User: The target is a glyoxalase-like domain-containing protein from Micrococcales.

Target sequence: MPTELVLLSDVEPTSEVMVRAASVDHPLGSFLEYRDGQIRQFVDADGNALLQIYRTRPVSVPREAAAAVQDPPQSFALWTDLAVPYGAPETARALADSIAEAVGGVVRERA

Starting binder: MSEELKKKLLEAKSAKEFLRILMEEAKKNPEVFAAVDGQTPDGPDMQIEILESFAEWKRRNGPLQ

Predicted starting complex, target first:
């Protein structure tokens, strides 16, 4: 770790959307921001990391972005890097997938 | 995180090498191990420094410059 996942979407995964998605399975968890929102983090009730979310960025060169992930969708406007804690990768992936569903996006691995 | 480790991480030639350097350090430094594992008993500083370093590495070496 970090395992590199990417959320690809046309709708921004705002902090509100992400917190709502996470609260279904992690109602006692917390959402923390660092470095002026450049790094965001979901933690469980004990403070252990569930998923780290970098700042969402627009895609500048779609063909190059698509080449940087496995199995890219046909189109996407936004790129959000995700970091998965080594200790519980399945939990982090499930949370990432829930966020993706909330914004109509997909989670992919980097190539 | 020591400045020596940060320099080694940023000079990695690939994401795989970045992670290899990090995991080697985790074997000998319990604070690095806990951070990689997702545990922060004494706060998140090491985790955040690692995440920040990887973001910088990706900025230097990735398609999204």
């Amino acid at each position: 770790m970090p395992t590199e996942l990417v959320l690809l979407s046309d709708v921004e995964p705002t902090s509100e959307v992400m917190v709502r998605a996470a609260s279904v399975d992690h109602p006692l968890g917390s959402f923390l921001e660092y470095r002026d929102g450049q790094i965001r983090q979901f933690v469980d009730a004990d403070g252990n990391a569930l998923l780290q979310i970098y700042r969402t960025r627009p895609v500048s060169v779609p063909r190059e972005a698509a080449a940087a992930v496995q199995d890219p969708p046909q189109s996407f406007a936004l790129w959000t890097d995700l970091a998965v804690p080594y200790g519980a990768p399945e939990t982090a992936r499930a949370l990432a997938d829930s966020i993706a569903e909330a914004v109509g996006g997909v989670v992919r691995e980097r190539a | 995180m020591s400045e020596e480790l940060k320099k080694k991480l940023l000079e990695a030639k690939s994401a795989k090498e970045f992670l290899r350097i990090l995991m080697e350090e985790a074997k000998k430094n319990p604070e690095v191990f806990a951070a990689v594992d997702g545990q922060t008993p004494d706060g998140p500083d090491m985790q955040i420094e690692i995440l920040e370093s990887f973001a910088e590495w990706k900025r230097r070496n990735g398609p999204l410059q």

Expert: All structures and outcomes here are computed predictions about the interface, not measurements.

User: What happens with the binder swaps Ala15 to Leu and Glu52 to Leu?

Expert: The pair is predicted to impair binding, so the start remains the running best. Ala15, in helix 2, only grazes target Glu4, while Glu52, in helix 4, forms a salt bridge with target Arg35. Leucine cannot keep that charge pairing, which may matter, but this design has no reliable pose to inspect.

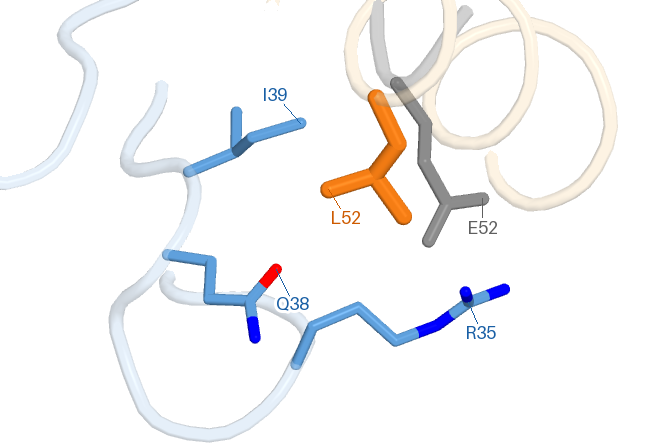
Glu52 to Leu near target Arg35, Gln38 and Ile39, with the old side chain gray, the new one orange and target residues blue. The close-ups each come from a single predicted structure, whose polar contacts are dashed; only those that persist from model to model count as bonds in the text.

User: What about Lys28 to Asn, Phe33 to Tyr, Val36 to Lys and Ile48 to Leu?

Expert: This design is predicted to bind more weakly than the start. Lys28 and Phe33 have no lasting target contacts, but Val36 rests against target Met1 and Tyr86, and Ile48 against target Tyr34, Arg35 and Ile39. Disturbed packing is a plausible cause, though the new placement is uncertain.

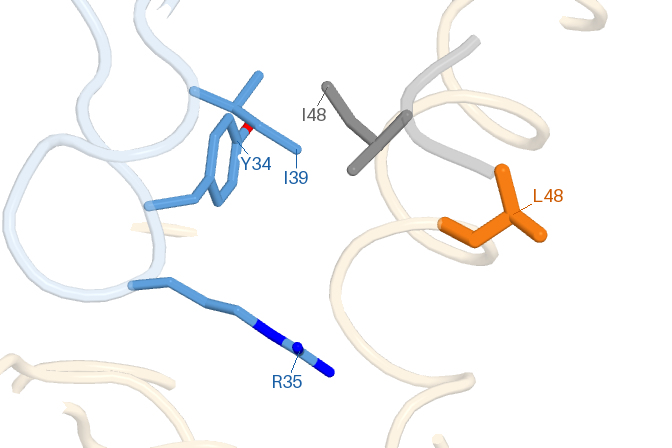
Ile48 to Leu beside target Tyr34, Arg35 and Ile39.

User: And Ile48 to Met alone?

Expert: By the model, it is less likely to bind, and no dependable pose emerges. The target patch around Tyr34 and Ile39 may prefer isoleucine's compact shape, branched near the backbone, to a flexible chain.

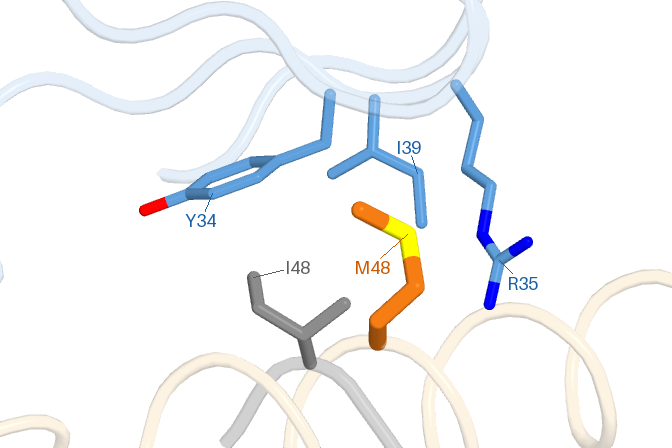
Ile48 to Met beside target Tyr34, Arg35 and Ile39.

User: How does Ala15 to Arg fare?

Expert: It is predicted to improve binding greatly and becomes the running best. Where alanine hardly reaches, arginine forms a salt bridge with target Glu4 and lies against target Arg110, apparently outweighing the repulsion between the arginines. Elsewhere, binder Pro63 gains a backbone hydrogen bond to that same Arg110, while binder Leu19 and Ile48 lose some packing.

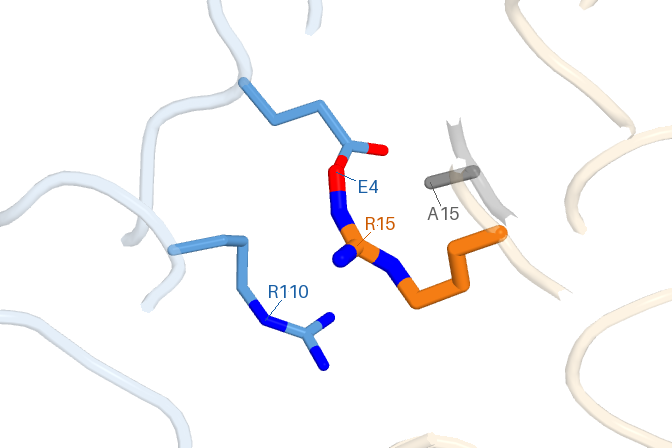
Ala15 to Arg with target Glu4 and Arg110.

User: On that design, what about Leu19 to Phe, Asp42 to Thr, Ile50 to Val and Leu64 to Pro?

Expert: Much weaker binding is predicted, so none is kept. Leu64, in the binder's tail, nestles against target Glu64, Ala65, Ala68 and Trp79, with a backbone hydrogen bond to target Arg110. Proline's rigid ring could disrupt this, but without a trustworthy pose or separate swaps the cause stays open.

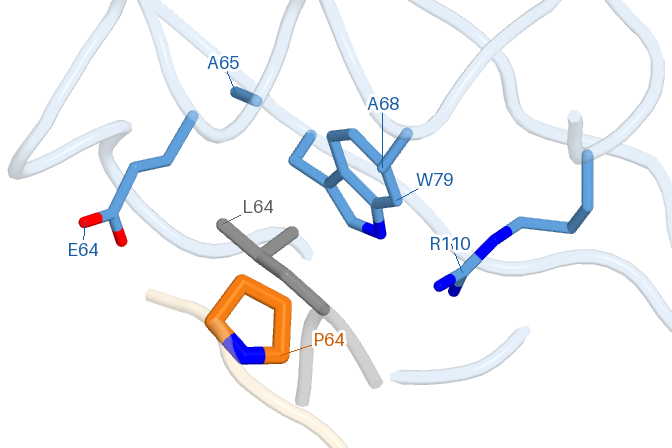
Leu64 to Pro among target Glu64, Ala65, Ala68, Trp79 and Arg110.

User: What about Arg15 to Trp with Leu64 to Tyr?

Expert: This design is predicted to bind far more tightly and takes over as the running best. Trp15 lies against target Glu4 and Arg110 without the salt bridge. Tyr64 keeps most of leucine's packing, reaches target Val61 and adds hydrogen bonds to target Ser60 and Val61. A ring tipped with a hydroxyl seems suited to this partly polar site, though this design cannot separate the swaps.

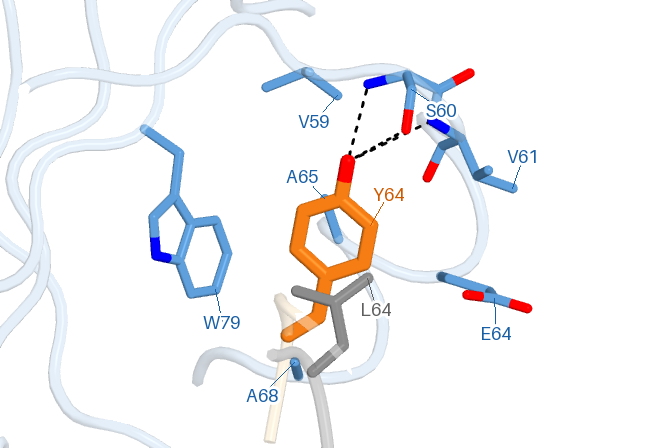
Leu64 to Tyr among target Ser60, Val61, Glu64, Ala65 and Trp79.

User: And Glu52 to Asp with Tyr64 to Leu?

Expert: Together they are predicted to impair binding severely. Asp52 preserves the salt bridge with target Arg35, whereas Leu64 loses tyrosine's hydrogen bonds and touches only target Trp79. That points to position 64 as the likelier cause.

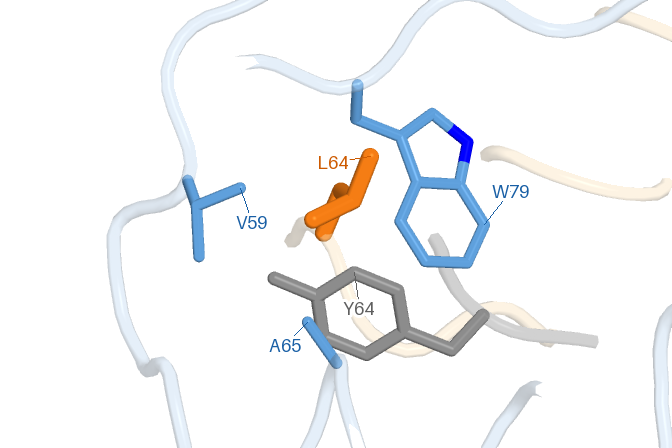
Tyr64 to Leu near target Val59, Ala65 and Trp79, with the old binder laid onto the new pose.

User: What do Lys16 to Arg and Phe18 to Ile do?

Expert: They make binding far less likely, by the model. In the running best, these helix 2 residues sit by the target's chain ends, Lys16 brushing target Ala111 and Phe18 leaning on target Pro2. Losing the ring against proline may hurt, but the design cannot be placed with confidence.

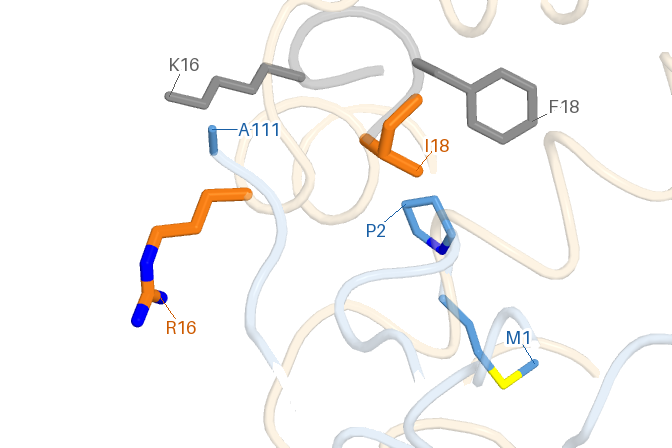
Lys16 to Arg and Phe18 to Ile near target Met1, Pro2 and Ala111, laid onto the earlier design's pose.

User: What about Tyr64 to Leu by itself?

Expert: Binding is predicted to be much weaker, so Tyr64 stays. Leucine still meets target Trp79 and makes a backbone hydrogen bond to target Arg57, but loses the bonds to target Ser60, Val61 and Arg110, along with much packing. This isolates tyrosine's value and suggests it drives the gain it shares with Trp15.

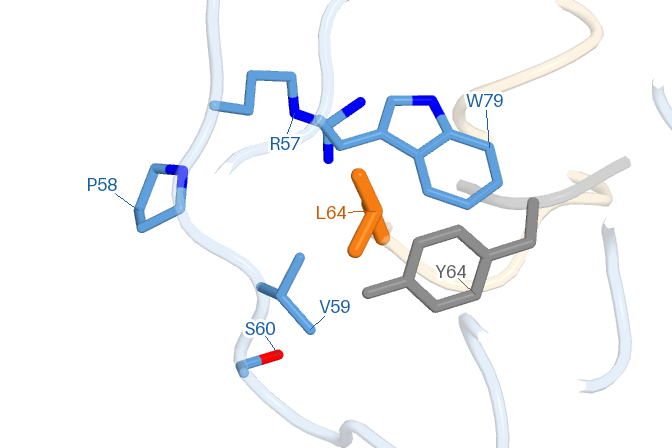
Tyr64 to Leu near target Arg57, Ser60 and Trp79, with the old binder laid onto the new pose.

User: How about Trp15 to Arg, Asp37 to Ala, Glu52 to Asp and Lys58 to Arg?

Expert: The combination is predicted to improve binding, and all four swaps enter the running best. Arg15 restores the salt bridge with target Glu4 and bonds to the backbone of target Ala111. Arg58, in helix 4, keeps lysine's salt bridge with target Asp81 and adds packing against target Tyr54, despite nearing positive target Arg57. Asp52 still pairs with target Arg35, while Ala37 gives up hydrogen bonds to target Gly87. No single swap can take the credit.

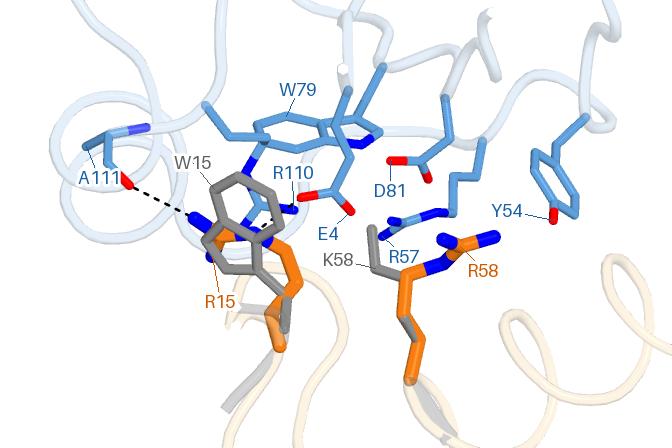
Trp15 to Arg and Lys58 to Arg with target Glu4, Tyr54, Arg57, Asp81, Arg110 and Ala111.

User: And Val36 to Ile?

Expert: Predicted binding is essentially unchanged, so the running best keeps valine. Either residue, in helix 3, bonds backbone to backbone with target Tyr86. The larger isoleucine also presses against that tyrosine, with no evident benefit.

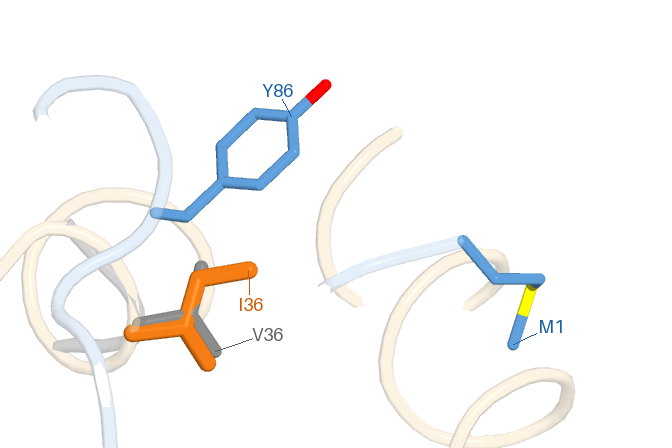
Val36 to Ile beside target Met1 and Tyr86.

User: What about Met23 to Val with Tyr64 to Leu?

Expert: This design is predicted to bind more weakly. Met23, in helix 2, spans target Pro2 and Tyr86, while the shorter valine meets target Met1 and Pro2. Leu64 retains packing but cannot supply tyrosine's hydrogen bond to target Ser60. Either loss could contribute.

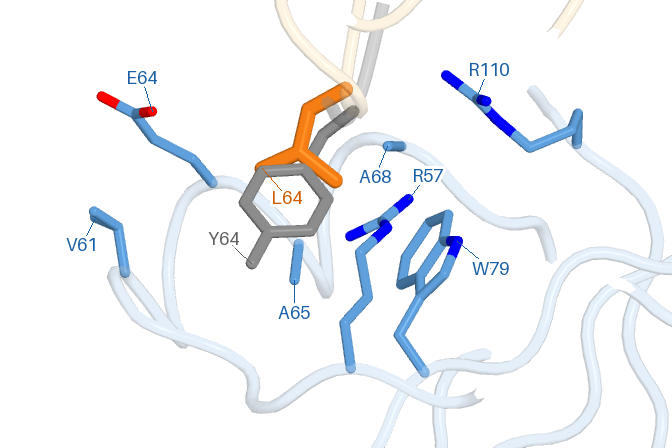
Tyr64 to Leu among target Glu64, Ala65, Ala68, Trp79 and Arg110.

User: And Met23 to Phe with Ala37 to Lys?

Expert: The model makes this design less likely to bind. Phe23 touches target Pro2 and Tyr86 as methionine does, and Lys37 reaches target Gly87, so the local contacts explain little. Elsewhere, binder Phe33 leaves target Tyr86, and binder Arg15 loses its bond to target Ala111.

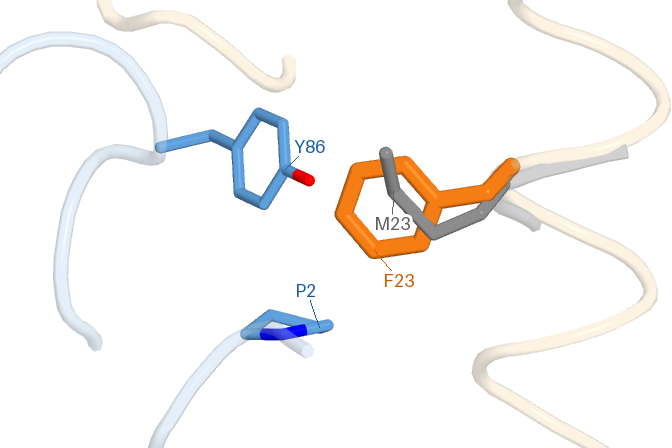
Met23 to Phe beside target Pro2 and Tyr86.

User: What happens with Arg15 to Glu and Tyr64 to Glu?

Expert: These swaps are predicted to impair binding greatly, leaving no credible pose. In the old arrangement, they would put negative charges beside target Glu4 and target Glu64. Repulsion probably compounds the loss of the salt bridge and the aromatic ring.

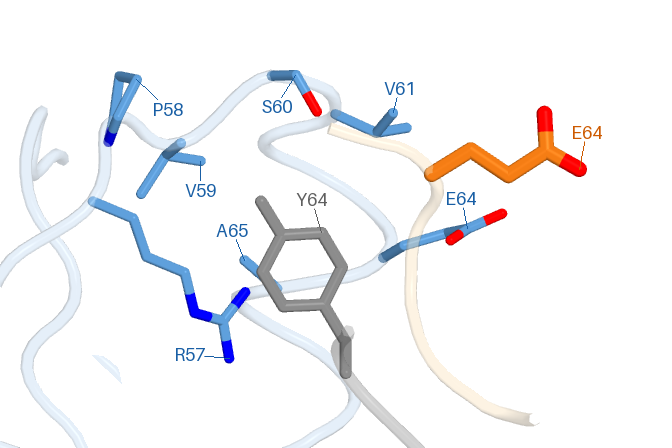
Tyr64 to Glu near target Arg57, Ser60, Val61 and Glu64, laid onto the earlier design's pose.

User: How does Phe54 to Val do?

Expert: Weaker binding is predicted. The ring of Phe54, in helix 4, lies against target Glu4, which valine scarcely reaches. Binder Ala55 and Arg58 also lose their packing against target Tyr54, suggesting that bulk here helps seat the helix.

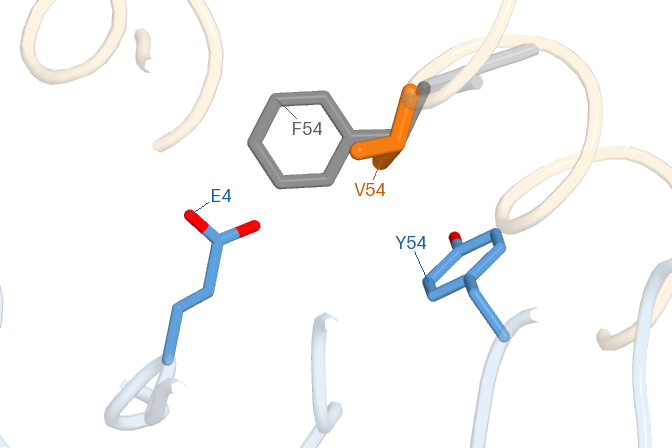
Phe54 to Val beside target Glu4 and Tyr54.

User: What about Arg15 to Lys, Leu19 to Ile, Val36 to Lys and Glu49 to Gly?

Expert: This design is far less likely to bind, by the model, and its placement is unresolved. Lys15 keeps the charge but may miss arginine's other contacts, and Ile19 may fit target Met1 and Glu4 less well than leucine. Lys36 adds charge beside target Tyr86, and Gly49 could loosen helix 4. These possibilities cannot be separated.

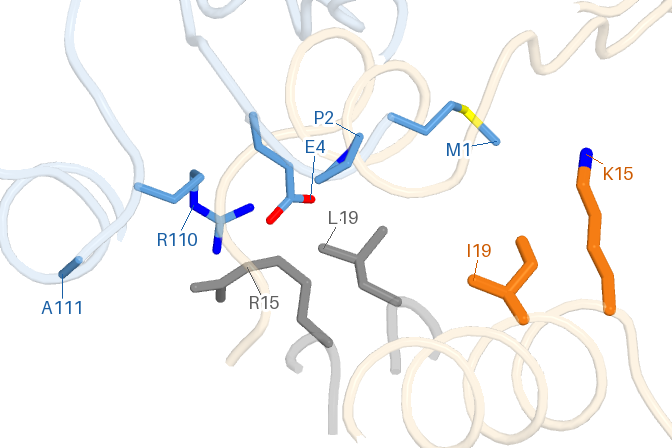
Arg15 to Lys and Leu19 to Ile near target Met1, Glu4, Arg110 and Ala111, laid onto the earlier design's pose.

User: And Tyr64 to Pro?

Expert: It is predicted to bind much more weakly. Proline only skims target Arg57 and Glu64, losing the packing against target Ala65 and Trp79 and the bonds to target Ser60 and Arg110. It lacks tyrosine's reach, hydroxyl and backbone NH, which likely explains the drop.

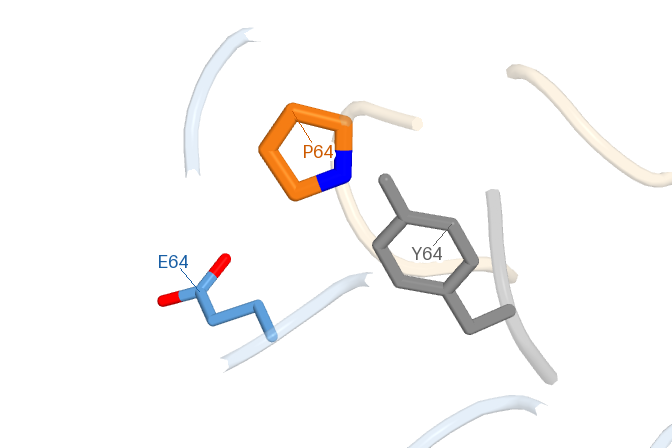
Tyr64 to Pro near target Glu64, with the old binder laid onto the new pose.

User: What does Leu51 to Ile do?

Expert: The swap is predicted to impair binding sharply. Both residues, in helix 4, contact target Ile39, Gln52 and Tyr54, so local contacts do not explain it. Binder Arg15 and Leu19 lose packing against target Glu4, hinting that the altered branching shifts how the binder sits.

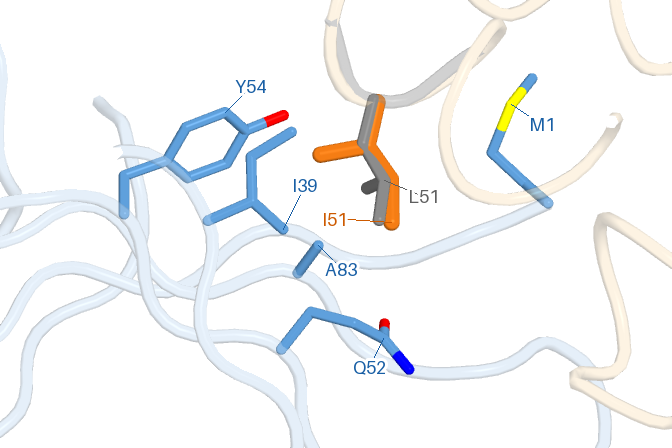
Leu51 to Ile among target Ile39, Gln52, Tyr54 and Ala83.

User: Which design is best overall?

Expert: It is the one carrying Ala15 to Arg, Asp37 to Ala, Glu52 to Asp, Lys58 to Arg and Leu64 to Tyr. It is predicted to bind far more tightly than the start, with a confidently modelled interface.

Its sequence: MSEELKKKLLEAKSRKEFLRILMEEAKKNPEVFAAVAGQTPDGPDMQIEILDSFAEWRRRNGPYQ

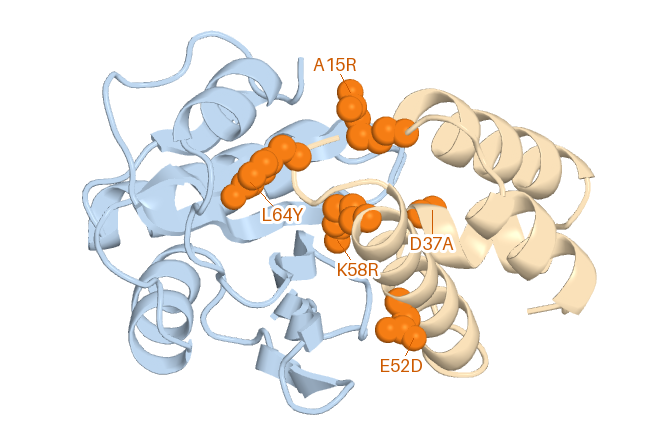
The whole final complex, with the target pale blue, the binder pale orange and side chains that differ from the start as orange spheres.

User: What does this target want from a binder?

Expert: The predictions most clearly favor tyrosine at binder position 64, packing by target Trp79 and hydrogen bonding to target Ser60, and a long side chain at 15. Arginine there pairs with target Glu4, though tryptophan also appears compatible.

Along helix 4, they favor specific hydrophobic shapes: Ile48 and Leu51 around target Ile39, and a bulky Phe54. Charge pairs accompany these, with Asp or Glu at 52 facing target Arg35, and Arg or Lys at 58 facing target Asp81. Position 36 bonds through its backbone to target Tyr86 and accepts valine or isoleucine.

They disfavor leucine or proline at 64, valine at 54, and even the conservative methionine at 48 or isoleucine at 51. Acidic residues at 15 and 64, lysine at 36 and replacements for binder Phe18 or Met23 also look unfavorable, though that evidence comes only from combined swaps.